The target was a bacterial nucleotidyltransferase family protein, possibly just one domain of it.

Target sequence: MNPAECIREHMPELRDEYLVSKIGIFGSYARGEANNASDVDVLVEFSRPVDLFHFISLQERLAEILGRKVDLATPRALKPLIKDQILREVLYL

Starting binder sequence: SSSSEAKEIKKLFRKAIRLYRKLLRAMKDEEEKRELEELFKMAVKRFERLFEAGNYEEVLSLMRKAYNYLEEQLAELQQ

Predicted complex (target, then binder):
């Protein structure tokens, strides 16, 4: 299964119901190093402020769409040490 | 029973607050902390609105998910 294609297929729902303005895949899936047990690292930006319940609901919905665990992050929450690396490798959808 | 649900919700809310504070103390990055604080602050407002409106089933579901999320995040930091 291709996580990027799965997410892209659901983009209208993510945009309209989950307030996603920008979304991408990073980490092992972006580097081509993932296996069937790998978590999917997802970077997201929202069109307006959201609460923790919303953030968790999005993470769960993405996990449903992808059939595996999703580690959801925002650019603001990325640690400075690895932020440049992640932003260079992210595959925006 | 709505009284039983309300008691369970309040218990979960107090547990979530304690876990949230524990997680903040364990976190090292100030921007990551600020992001979590903003997310949680807004979630508390939504919790209060739903609880006052008597939407106990929805609130209970959301609180269980939030508790599990916070617990997982803390466990990942302690690895």
């Amino acid at each position: 299964m291709n996580p990027a294609e799965c997410i892209r297929e659901h983009m209208p729902e993510l945009r309209d119901e989950y307030l996603v303005s920008k979304i991408g895949i990073f980490g092992s899936y972006a580097r081509g190093e993932a296996n069937n047990a790998s978590d999917v690292d997802v970077l997201v930006e929202f069109s307006r402020p959201v609460d923790l319940f919303h953030f968790i609901s999005l993470q769960e919905r993405l996990a449903e769409i992808l059939g595996r665990k999703v580690d959801l992050a925002t650019p603001r929450a990325l640690k400075p040490l690895i932020k440049d690396q992640i932003l260079r490798e992210v595959l925006y959808l | 029973s709505s009284s039983s649900e309300a008691k369970e919700i309040k218990k979960l809310f107090r547990k979530a607050i304690r876990l949230y504070r524990k997680l903040l103390r364990a976190m090292k990055d100030e921007e990551e902390k600020r992001e979590l604080e903003e997310l949680f602050k807004m979630a508390v407002k939504r919790f209060e609105r739903l609880f006052e409106a008597g939407n106990y089933e929805e609130v209970l579901s959301l609180m269980r998910k939030a508790y599990n999320y916070l617990e997982e995040q803390l466990a990942e930091l302690q690895q």

All structures and binding effects here were computed, not measured, and could be mistaken.

The first mutant was Y69E, in the binder's third helix, where the tyrosine lay against the target's L52, F55 and I56. With this change, predicted affinity fell sharply from that of the starting design, which remained the running best. The mutant could not be placed reliably on the target. Glutamate had probably brought an unpartnered charge to a greasy surface that suited an aromatic ring.

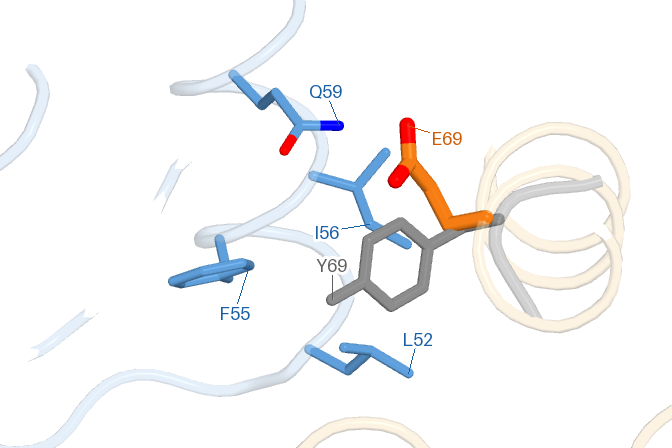
Y69E laid onto the earlier pose, with the old side chain gray, the new one orange and the target's L52, F55, I56 and Q59 blue. These views use one predicted model apiece and draw its polar contacts as dashes; some don't hold up in repeat predictions, and the text doesn't count them.

Next came L39K+E72V. The binder's L39, in the second helix, touched the target's V50, D51, L52 and F55 and shared a backbone hydrogen bond with L52, while E72, in the third, had no consistent partner. This variant was expected to bind far less tightly than the running best. No convincing bound arrangement emerged. Lysine in a largely nonpolar site was the likelier cause, though the changes were not separated.

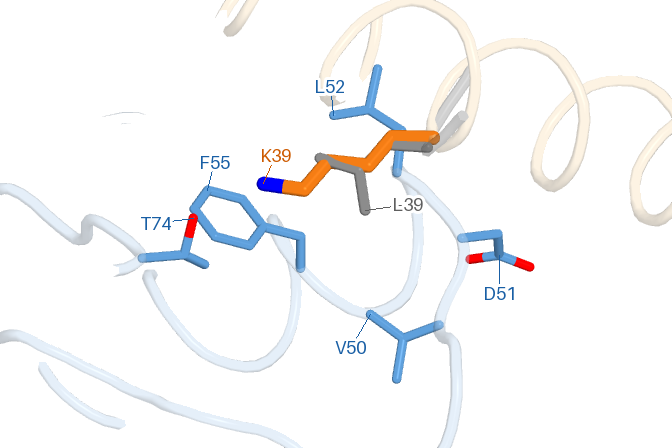
L39K laid onto the earlier pose, near the target's V50, D51, L52 and F55.

M42R+L62K changed a second-helix methionine that rested on the target's P49, V50 and D51, and a third-helix leucine beside the target's F53. With both in place, the target was predicted to be engaged better, and this became the running best. R42 still touched P49 and D51 and added a hydrogen bond to the backbone of V50, while K62 still met F53. Both side chains have hydrocarbon stems that can preserve packing, and arginine's positive tip may have suited the acidic D51 nearby. Neither change could be credited alone.

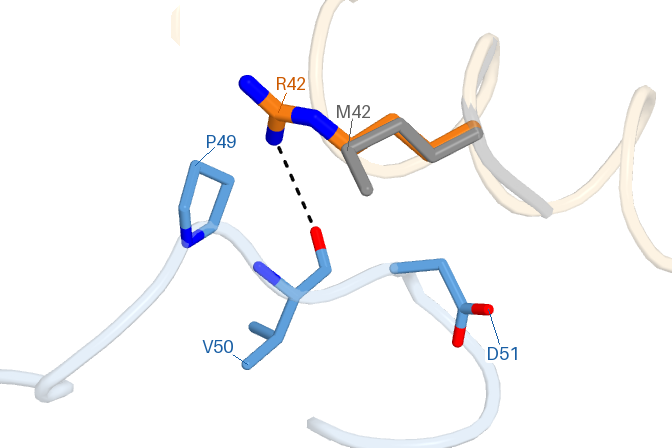
M42R beside the target's P49, V50 and D51.

L39H replaced the binder leucine that sat against the target's V50, D51, L52 and F55. My read on the prediction was a large loss in affinity. The model found no trustworthy way to dock it. This time the position was changed alone, and together with the lysine mutant it suggested that the site wanted a nonpolar side chain, which histidine's flat, polar ring imitated poorly.

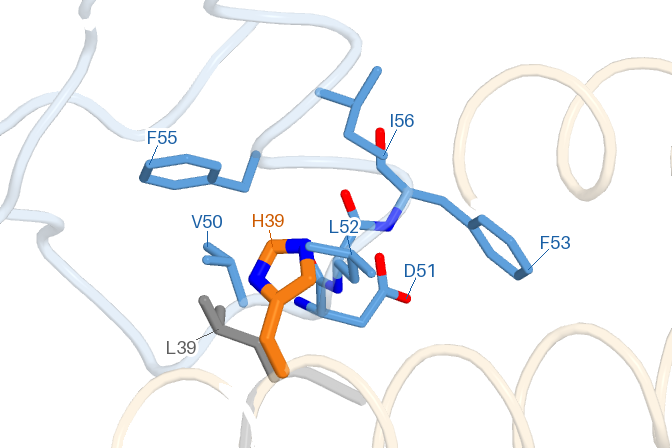
L39H laid onto the earlier pose, near the target's V50, D51, L52 and F55.

E35D+E38I altered second-helix glutamates that each formed a salt bridge with the target's R76; E35 also hydrogen-bonded to the target's T74 and touched A77. The binder's computed affinity fell. D35 kept the bond to T74 and still touched R76, but lost the salt bridge and A77, and I38 found no lasting partner. The binder's E31 and R34 also let go of R76. Shortening one acid and removing the other probably loosened the hold on that arginine.

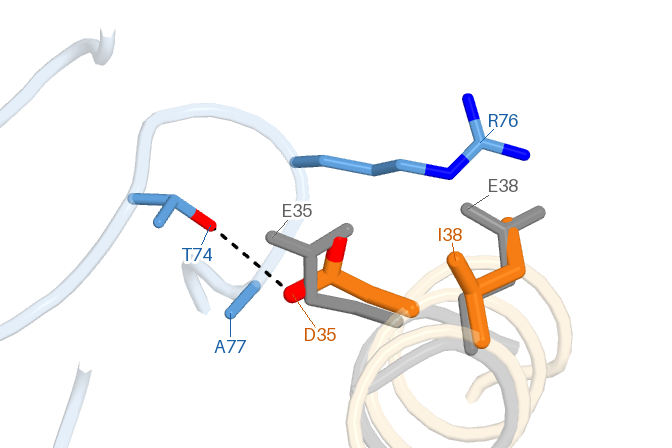
E35D+E38I near the target's T74, R76 and A77.

E32A trimmed a glutamate early in the binder's second helix that leaned on the target's A77. This variant was predicted to bind more tightly than the running best, and took its place. Alanine touched the same A77, so the contacts did not explain the gain. It may have stabilized the helix, or spared the cost of holding a charged group against a nonpolar neighbor.

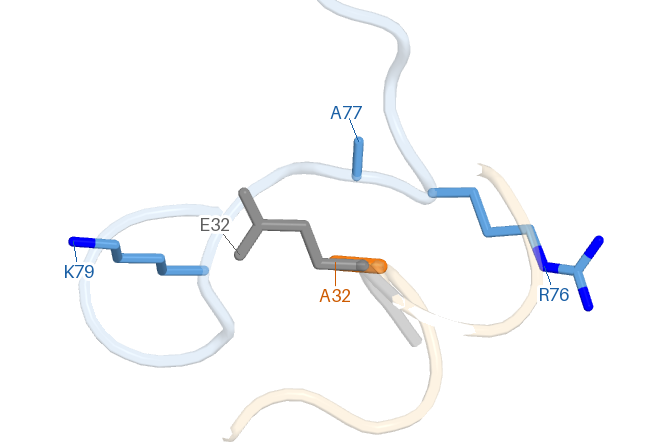
E32A near the target's R76, A77 and K79.

In A43F+Y69F, the binder's second-helix alanine had been nestled against the target's D51, L52 and F53, and the tyrosine against L52, F55 and I56. With these changes, modelled engagement was much worse than for the running best. F69 kept the tyrosine's partners, but F43 lost D51. The binder's M63 and A66 came away from the target's F53, and its D29 from P80. A ring at position 43 may have wedged the surfaces apart, although a cost from losing the tyrosine hydroxyl could not be excluded.

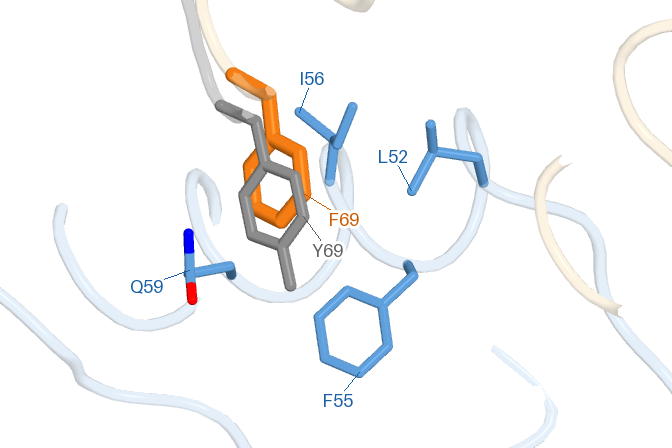
Y69F beside the target's L52, F55, I56 and Q59.

L19I+D29N paired a first-helix position that had no regular target contact with a binder loop residue that touched the target's P80. I read the prediction as a gain in affinity, and the mutant became the running best. I19 stayed out of the interface, while N29 traded P80 for a hydrogen bond to the backbone of the target's L78. The binder's L70 reached the target's L52, and E35 settled against T74 but lost its salt bridge to R76. Asparagine can donate a hydrogen bond where aspartate normally cannot, which may have helped, though I19 could have contributed indirectly.

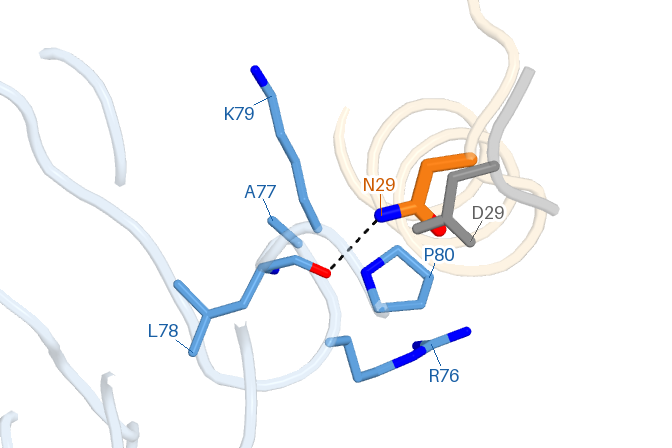
D29N near the target's A77, L78, K79 and P80.

E38W+K65L replaced binder residues that made salt bridges, E38 with the target's R76 and the third-helix K65 with its E60. Predicted affinity held about steady, and the running best was retained. W38 now touched the target's P49 and L65 its I56. The binder's N29 shifted its hydrogen bond to the backbone of A77, and E31 lost its bridge to R76. New nonpolar contact may have roughly repaid the lost charge pairs.

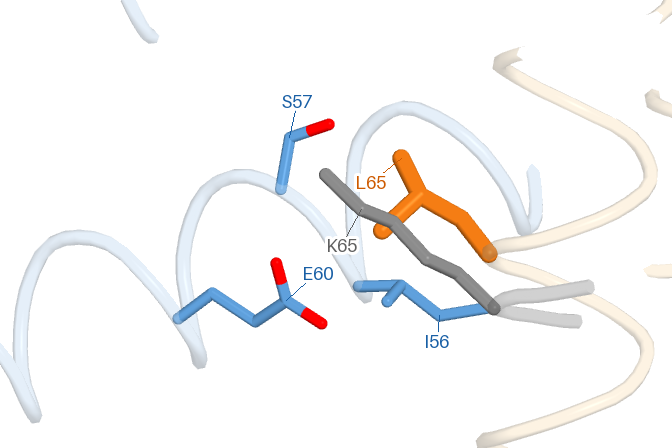
K65L near the target's I56, S57 and E60.

K62Y+A66L changed third-helix residues that both bordered the target's F53. The variant was expected to bind much less tightly than the running best. Both new side chains still touched F53, and L66 also reached L52, but the binder's A43 lost the target's D51 and its L70 lost L52. The extra bulk probably crowded an already snug fit, though which change mattered more was unclear.

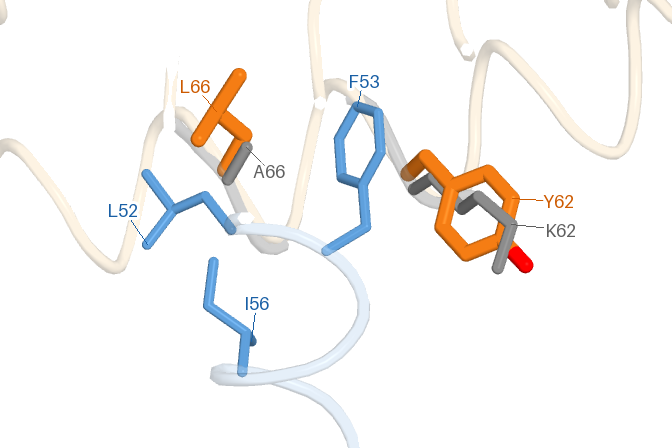
K62Y+A66L around the target's L52, F53 and I56.

Y69D returned to the binder tyrosine covering the target's L52, F55 and I56. With aspartate there, the target was predicted to be engaged far more poorly than by the running best. The bound position was left uncertain. As with glutamate, a small acid presumably could neither cover this hydrophobic patch nor make up for the water it had to shed.

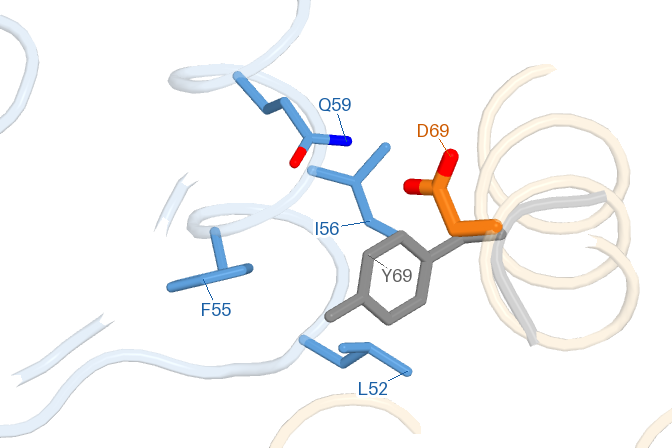
Y69D laid onto the earlier pose, near the target's L52, F55, I56 and Q59.

A43W+R46N changed the binder alanine next to the target's D51, L52 and F53, along with a second-helix arginine that formed a salt bridge with D51 and lay against F53. My read was a steep drop in predicted affinity. No dependable complex was obtained. Tryptophan was probably too large for the alanine's space, and asparagine lacked arginine's charge and reach; either could have been enough.

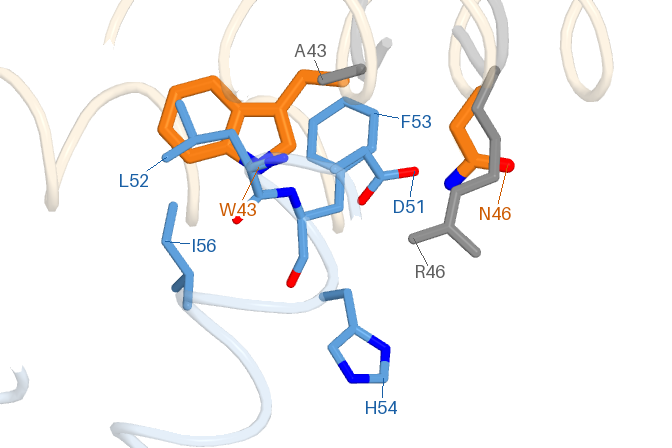
A43W+R46N laid onto the earlier pose, near the target's D51, L52 and F53.

E35L replaced the binder glutamate that hydrogen-bonded to the target's T74 and touched R76. The binder's computed affinity dropped a long way, and its placement on the target became doubtful. Leucine's side chain cannot accept a hydrogen bond. The earlier aspartate mutant had kept the bond to T74 and suffered less, which suggested that this polar link was an important anchor.

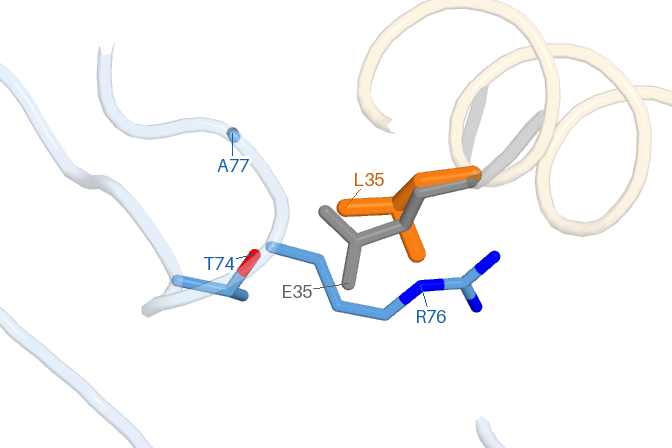
E35L laid onto the earlier pose, near the target's T74, R76 and A77.

K65E+L70G altered the third-helix lysine paired with the target's E60 and the leucine touching its L52. This variant was predicted to bind far more weakly than the running best. It gave no credible binding geometry. Glutamate would have faced a like charge, while glycine would have removed packing and loosened the helix. Since the earlier mutant with leucine at 65 had broken even, losing the salt bridge alone seemed an insufficient explanation.

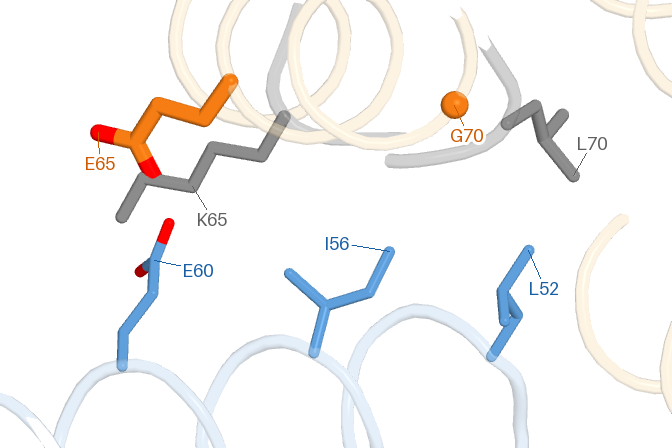
K65E+L70G laid onto the earlier pose, near the target's L52, I56 and E60.

A43E changed only the binder alanine enclosed by the target's D51, L52 and F53. With it in place, modelled engagement was far worse than for the running best. The model could not settle on a bound orientation. Glutamate would have put both bulk and negative charge beside D51. Like the phenylalanine and tryptophan mutants, it fitted the idea that there was room here for little more than a methyl group.

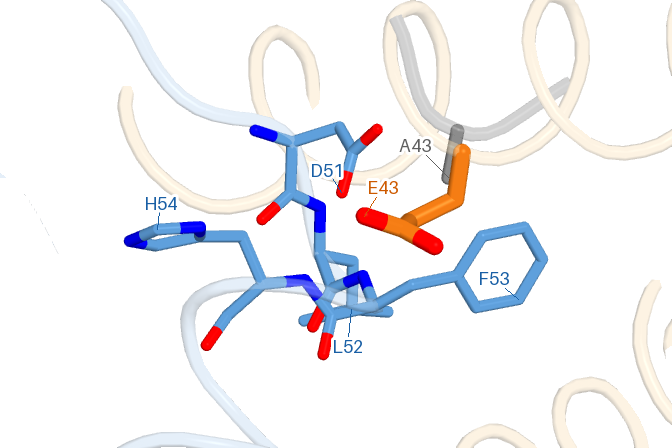
A43E laid onto the earlier pose, near the target's D51, L52 and F53.

A32V+R42F changed the binder alanine beside the target's A77 and the arginine that touched its P49 and D51 and hydrogen-bonded to the V50 backbone. I read this prediction as a large loss in affinity. V32 still met A77, but F42 kept only D51. The binder's N29 lost its hydrogen bond and E31 its salt bridge, and new bridges from E35 to the target's R76 and from E72 to its K69 apparently did not compensate. Phenylalanine could not replace arginine's hydrogen bond, and branched valine suits helices less well than alanine, so both may have contributed.

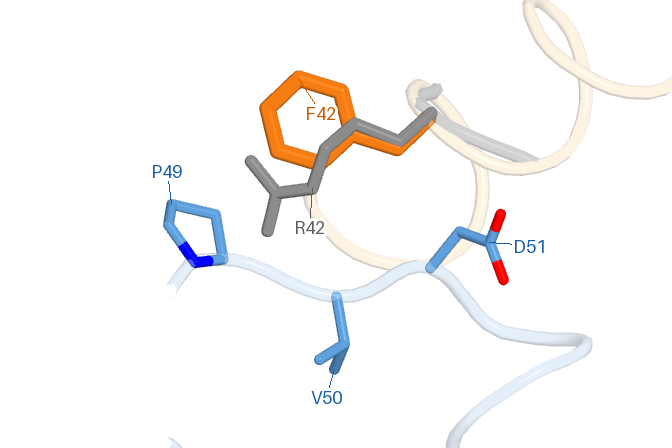
R42F beside the target's P49, V50 and D51.

The best design overall carried L19I+D29N+E32A+M42R+L62K. It was predicted to bind far better than the starting design, with a confidently modelled interface.

Final binder sequence: SSSSEAKEIKKLFRKAIRIYRKLLRAMKNEEAKRELEELFKRAVKRFERLFEAGNYEEVLSKMRKAYNYLEEQLAELQQ

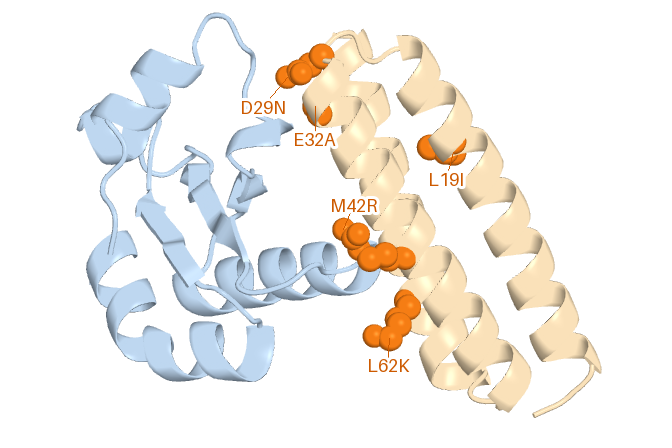
The whole final complex, with the target pale blue, the binder pale orange and the side chains that differ from the start as orange spheres.

The predictions favored a binder that closely covered the target's hydrophobic patch of L52, F53, F55 and I56, with leucine at binder position 39, an aromatic ring at 69 (tyrosine in the best design) and a small residue at 43. Alanine at 66 and leucine at 70 also appeared to suit it, though each was changed only alongside another position. Around that core, they favored polar partners: glutamate at 35 for the target's T74, acids at 31 and 38 near R76, arginines at 42 and 46 for the V50 backbone and D51, and probably asparagine at 29 for the L78 backbone. Alanine did better than glutamate at 32, and the salt bridge from 65 appeared exchangeable for nonpolar contact. They argued against charged or polar replacements at 39, acids at 43 or 69, added bulk around the target's F53, and giving up the hydrogen bond to T74.